# Nanobody mutations against a Picosynechococcus nucleotidyltransferase domain protein

## The starting design

The starting design was a nanobody (VHH) of 120 residues, and the prediction could not settle where it sat on its target, the polymerase beta nucleotidyltransferase domain-containing protein of Picosynechococcus sp. PCC 7003. All structures and binding effects described here were computed, not measured.

Target sequence: MGSSQADTDYFAYWQREKQRRAAIAQQLQQQARAMLPELVSILVTQFQVTRIILFGSLVRGNFDEQSDLDLAVAGLAPQDFFRAYAMVNDHSPFPVDLKPLEAVDDSFRAKVERMGECLYESNHTSGDRRDYH

Starting nanobody: EVQLVESGGGLVQPGGSLRLSCAASGFTISSAYMAWFRQAPGKEREFVAESYTSGGTDYGASVVGRFTMSRDDSKNTVYLQMNSLRAEDTAVYYCAALVIRASGSYPYYWGQGTLVTVSS

Modelled complex:
């Protein structure tokens, strides 16, 4: 590569690096979201969880290779917490942070319920039920 | 401030024994679910044992019959007695607690871990 290419190569490298990082982030988000149905199934069928809310970086759009999957759950019995934590982490290529809604402070709970993405909710009367996809 | 401090890790030969301790402060272990997890290099954290507030214990399939978890409420400490150790038991061992508060909340905490190496 000639020295006259140096400034042009720098700009092209910078542009390509920005695009490469965006593509990696999008791929990681897609991988993380692809795991959600299995984690939901585990929590609902094996632990009788009644509501699951996704929060954190995956919802905000800044999920990266250092990120956890952040799940808030309702209806998880305290005695089941460590087994549920172990099982969702065993079935995920990303670390899973599992937060029982009954265990967090009121401010955190309100923020998650307002700003999080509901993945599952049970025990609604007809007309309020939302099918999970 | 809640803290969990593990100790007792080290190098041990296959077939040997070690006893791990987890000293808790900032809460009383009698009001908590206490657990041990472990993480080998390149693997996910694996459940090892849990002690319930009701006095029961459960063990992971890979350690049942070889490991025993116990509590000493007077020292606010839980223990993991590890017998018949194998190379596969090599890992960082973590103490964990789910603390039942009078408010109805039950926050959870992890310790920093203690390394156990099983090697001849």

Residues are numbered sequentially along each chain, not by an antibody scheme. Each step made one mutation in the nanobody and was compared with the reference, the best design up to that point.

## The CDR3 loop

The first step was Y108W in CDR3, where the tyrosine had no reliable contacts because the complex itself was uncertain. The variant was predicted to bind worse. Its placement was equally unsettled, so no contact explained the loss.

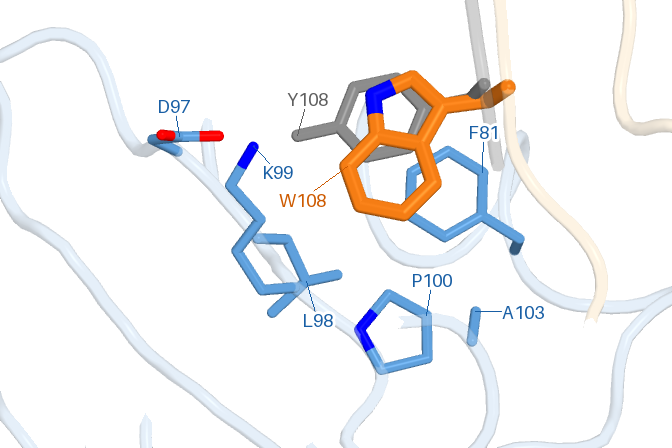
Y108W is shown near target F81, K99 and P100, with the old side chain in gray, the new one in orange and target residues in blue. The close-ups each come from a single predicted structure, whose polar contacts are dashed; the text counts only contacts that most of the models share.

L98F replaced another CDR3 residue with no established partners. The predicted effect was negative. The larger, aromatic side chain left the binding mode unresolved, and no structural cause could be assigned.

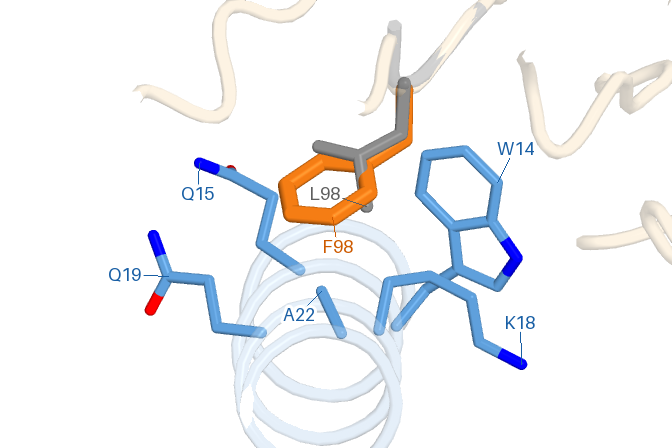
L98F is shown with the old binder overlaid on the new pose, near target W14, Q15, K18, Q19 and A22.

Y108I exchanged the starting tyrosine, still without defined contacts, for a branched aliphatic residue. Predicted affinity rose sharply, and this variant became the reference. The complex now had a credible arrangement, with I108 resting against target F81 and P100. A compact hydrophobic side chain probably fitted between these rings where tyrosine and tryptophan were too bulky.

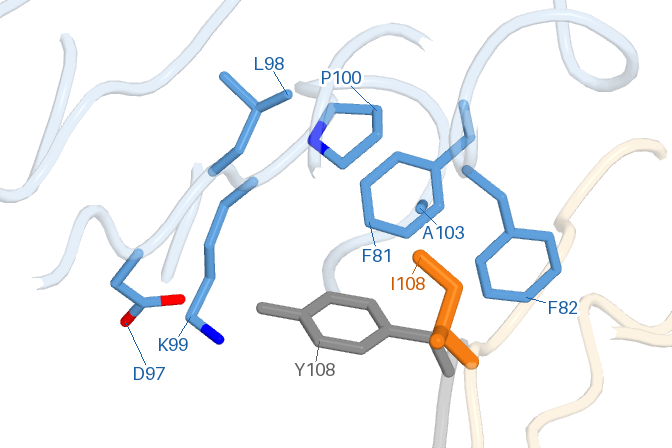
Y108I is shown with target F81, F82, P100 and A103.

S105K lengthened a CDR3 residue that only grazed target E102. The variant was far inferior by the score. It could no longer be placed reliably, although a lysine near a glutamate might have seemed favorable. Nearby target R109 may have opposed the charge, or the loop may have needed a small residue here.

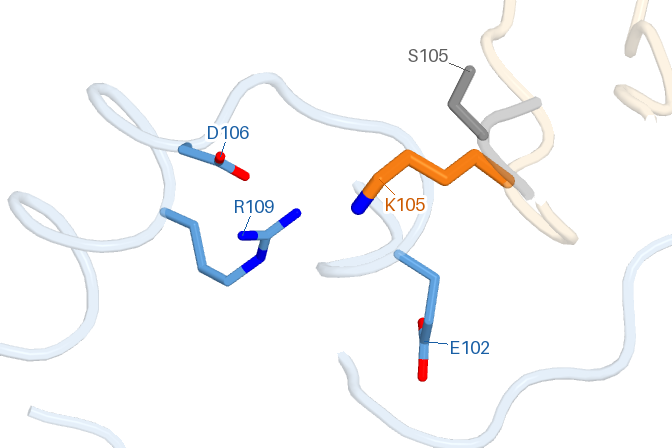
S105K is shown with target E102, D106 and R109.

L98N put an amide in place of a leucine that now lay against target P78, F81 and F82. It was expected to reduce affinity greatly. N98 kept contact with F82 and formed a hydrogen bond to the backbone of P78, but lost the packing against P78 and F81. The bond apparently did not repay the cost of putting a polar group into a hydrophobic cluster.

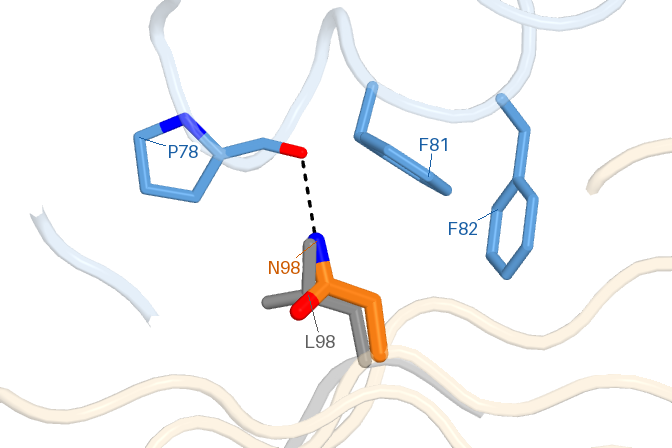
L98N is shown with target P78, F81 and F82.

Y106K removed a CDR3 tyrosine that touched target P78, P100, E102 and A103 and was hydrogen bonded to E102. This variant was predicted to bind much worse. Its position on the target became uncertain. Lysine could in principle pair with E102, but it lacks the flat ring that probably anchored the loop among the prolines.

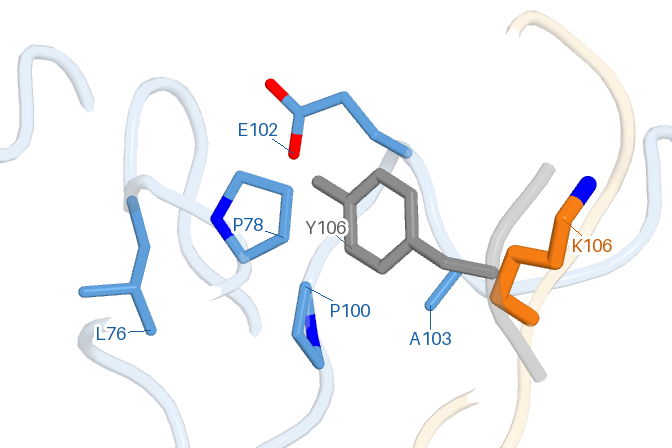
Y106K is shown overlaid on the earlier design's pose, with target L76, P78, P100, E102 and A103.

## The CDR2 loop

S54D added a negative charge at a CDR2 position with no consistent target contact. Predicted affinity rose, and the mutation was carried forward with Y108I. D54 made no consistent contact either, so the interface did not explain the gain. An effect on loop shape or long-range electrostatics was possible.

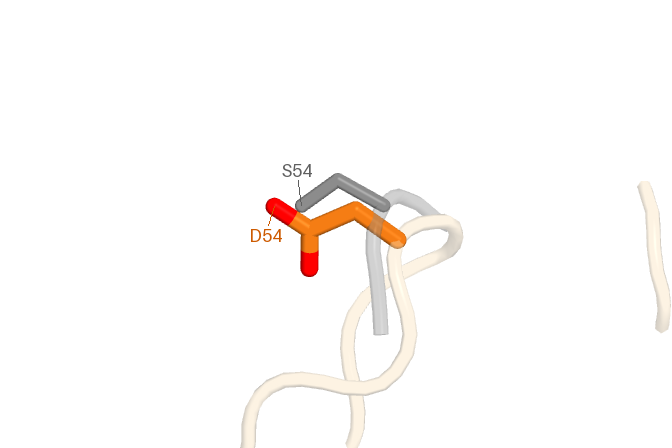
S54D is shown in close-up, with no target residue near enough to be drawn.

## The base and flanks of CDR3

I108D introduced a carboxylate where isoleucine met target F81 and P100. The predicted effect was strongly negative. D108 still touched F81 and formed a salt bridge with target K99, but it left P100. Elsewhere, binder Y33 and W110 picked up contacts with target F82, and binder S105 with target A103. These additions evidently did not compensate, probably because a charged group is costly to shield from water beside F81.

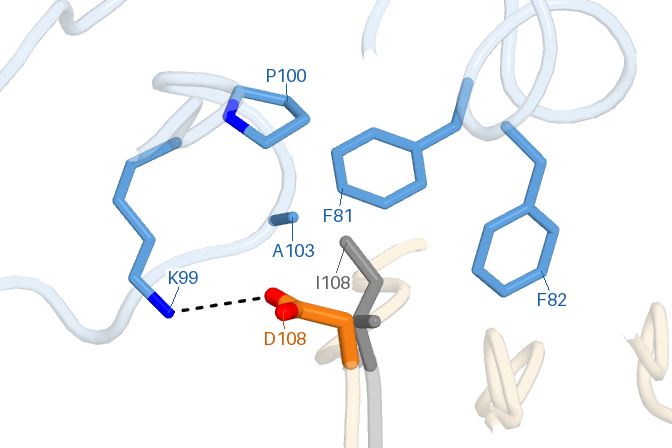
I108D is shown with target F81, F82, K99, P100 and A103.

A96M enlarged an alanine at the base of CDR3 that was in contact with target F82. Predicted affinity fell steeply. No dependable arrangement of the complex remained. Methionine is hydrophobic, but it probably took up the space that the F82 ring needed.

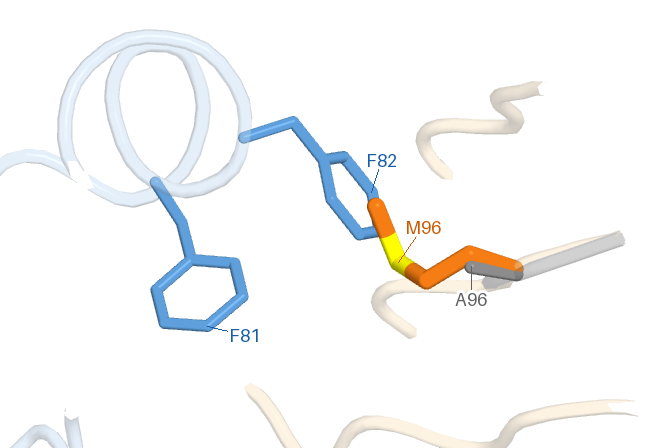
A96M is shown overlaid on the earlier design's pose, with target F82.

A97Y changed the neighboring alanine, which had only marginal contact with target F82. The variant was predicted to bind far worse. The model again failed to settle on a binding mode, suggesting that the large ring crowded the interface or displaced the base of the loop.

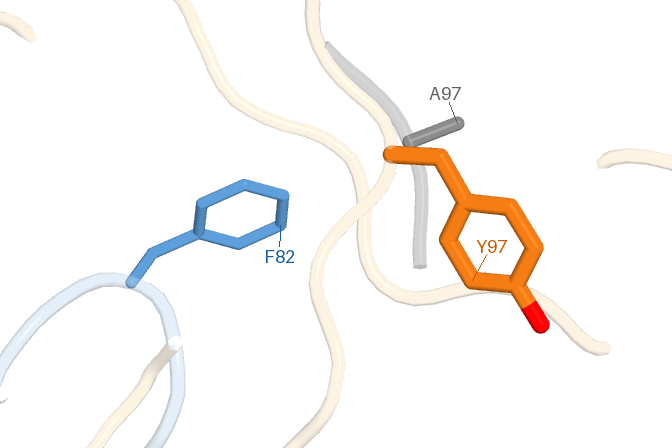
A97Y is shown overlaid on the earlier design's pose, with target F82.

I108L swapped the isoleucine touching target F81 and P100 for its isomer. The result was inferior by the score, though by less than with aspartate. L108 contacted F81 and F82 and no longer reached P100. Since the two side chains match in size and are similarly hydrophobic, the branch point likely mattered, with isoleucine's shape better suited to spanning F81 and P100.

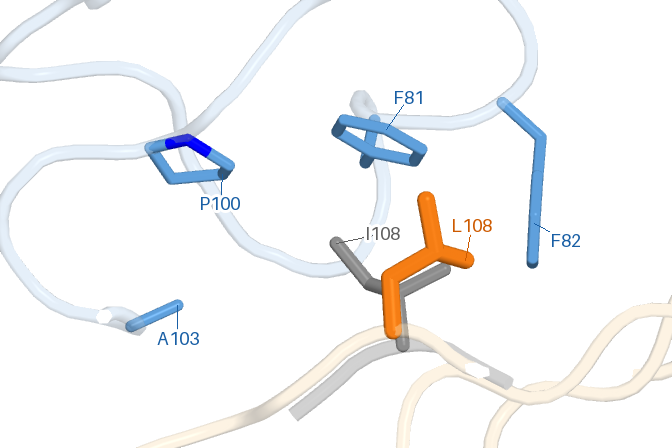
I108L is shown with target F81, F82, P100 and A103.

P107F replaced a CDR3 proline that just brushed target A103. Predicted affinity was essentially unchanged, and the reference kept its proline. F107 had the same faint contact, while binder I100 gained one with target P78. Position 107 seemed to lie at the edge of the interface, where a large ring was tolerated but had little to press against.

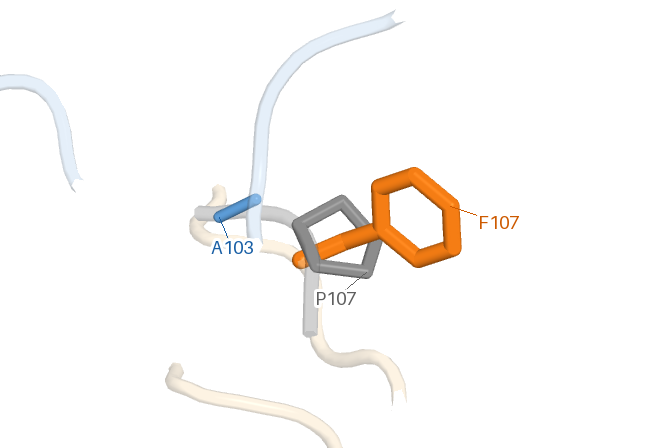
P107F is shown with target A103.

## CDR1 and the adjoining CDR3 surface

A35G removed a CDR1 methyl group that sat against target F82. The mutation was expected to reduce affinity substantially. G35 retained only a trace of that contact, and a new one between binder Y52 and target Q79 did not make up for it. Glycine probably left a gap beside the ring and may also have loosened the backbone.

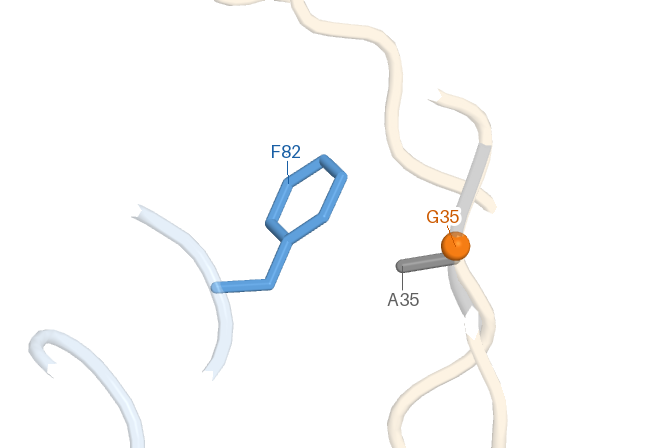
A35G is shown with target F82.

L98V shortened the CDR3 leucine in contact with target P78, F81 and F82. The variant was predicted to bind better and became the reference, retaining Y108I and S54D. V98 kept the same partners. In addition, binder Y106 formed a backbone-to-backbone hydrogen bond with target E102, and binder I108 reached target A103. The smaller side chain may have let CDR3 settle closer while preserving the nonpolar surface that asparagine lacked.

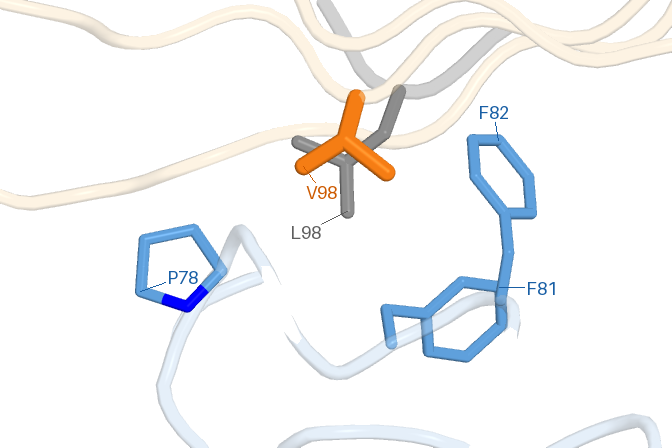
L98V is shown with target P78, F81 and F82.

A97Y was then tried with V98 beside it, the alanine still only skimming target F82. Predicted affinity dropped heavily. As before, the nanobody had no reliable placement, so shortening the neighboring residue had apparently not made room for tyrosine.

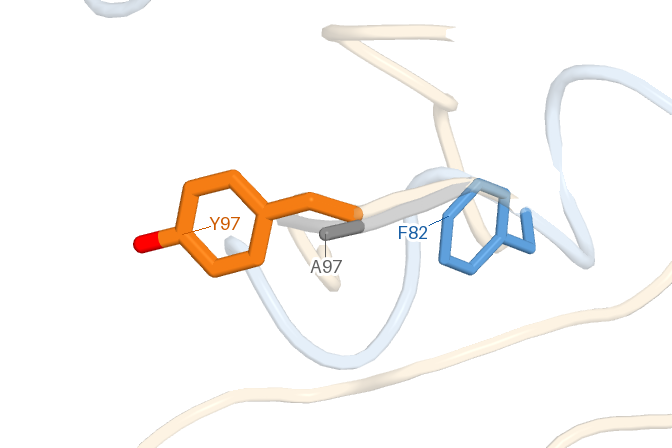
A97Y in the V98 background is shown overlaid on the earlier design's pose, with target F82.

I108R put a long, positively charged side chain in place of the isoleucine that now touched target F81, P100 and A103. The variant was markedly inferior by the score. The binding mode became undefined. Arginine was probably too long and polar for this patch, and target K99 may have repelled it. With aspartate also disfavored, neither charge appeared to suit the position.

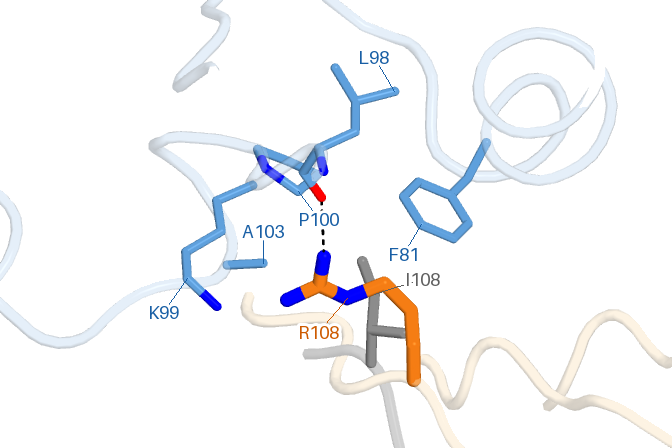
I108R is shown with target F81, L98, K99, P100 and A103.

A35P substituted proline for the CDR1 alanine adjoining target F82. The predicted effect was large and negative. P35 still contacted F82, and binder W110 gained a contact with it too, so the contacts did not account for the result. Proline lacks a backbone NH and may have disturbed the strand here. Together with glycine, this suggested a need for both a small side chain and a regular backbone.

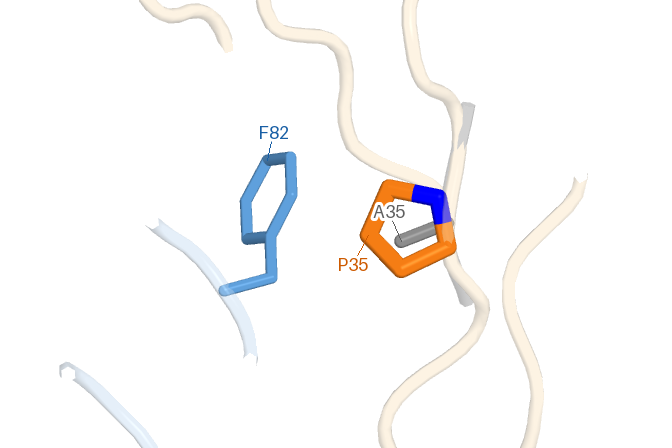
A35P is shown with target F82.

Y33R replaced a CDR1 tyrosine lying against target P78 and Q79. This variant was predicted to bind much worse. R33 stayed in touch with Q79 but lost P78. Aromatic rings pack well against proline, and the flexible, charged arginine was likely a poor substitute.

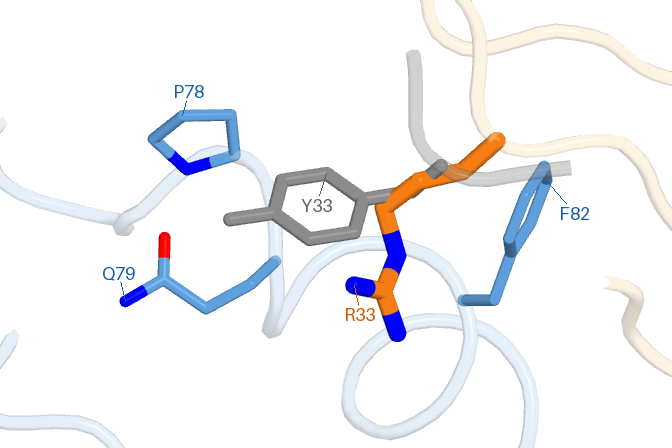
Y33R is shown with target P78, Q79 and F82.

## The resulting complex

The best design overall carried S54D, L98V and Y108I. It was predicted to bind far better than the starting nanobody, and its interface was modelled with confidence.

Final nanobody: EVQLVESGGGLVQPGGSLRLSCAASGFTISSAYMAWFRQAPGKEREFVAESYTDGGTDYGASVVGRFTMSRDDSKNTVYLQMNSLRAEDTAVYYCAAVVIRASGSYPIYWGQGTLVTVSS

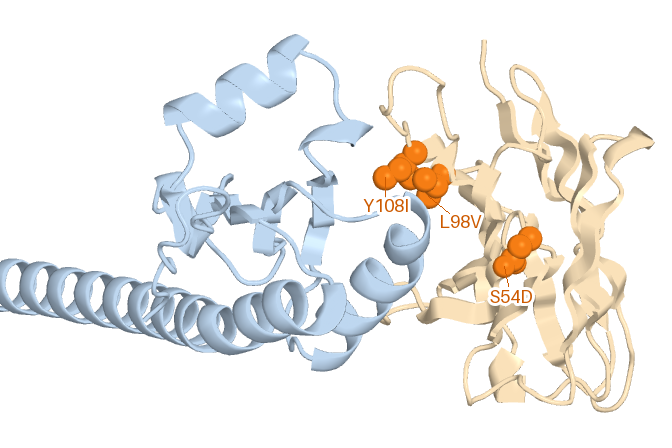
The whole final complex is shown with the target in pale blue, the binder in pale orange and the side chains that differ from the start as orange spheres.

## What the target favors in a binder

The predictions favored a close, largely nonpolar fit around the target helix bearing P78, F81 and F82, extending to P100, E102 and A103. Target F82 was central, surrounded by binder A35, F37, E50, A96 and V98. The binder's framework widened the contact, with F37 and W110 on target Y85, F47 on target A86 and E44 on target P95. These framework positions were not varied, nor were binder E50 and I100, the latter of which touched target P78.

Among the side chains tried, compact, beta-branched hydrophobic ones were preferred at two binder positions: isoleucine at 108, against target F81, P100 and A103, and valine at 98, against target P78, F81 and F82. Alanine was favored at binder positions 35, 96 and 97, and tyrosine at 33 and 106, on either side of target P78. Binder Y106 also made hydrogen bonds to the backbones of target L76 and E102. Serine was preferred to lysine at binder position 105, position 107 accepted proline or phenylalanine, and aspartate at 54 helped for reasons the contacts did not reveal.

The predictions argued against bulk at binder positions 96 to 98 and 108, against glycine or proline at 35, and against exchanging the contacting tyrosines for basic residues. They also disfavored polar or charged groups at 98 and 108, even when these gained a hydrogen bond or a salt bridge.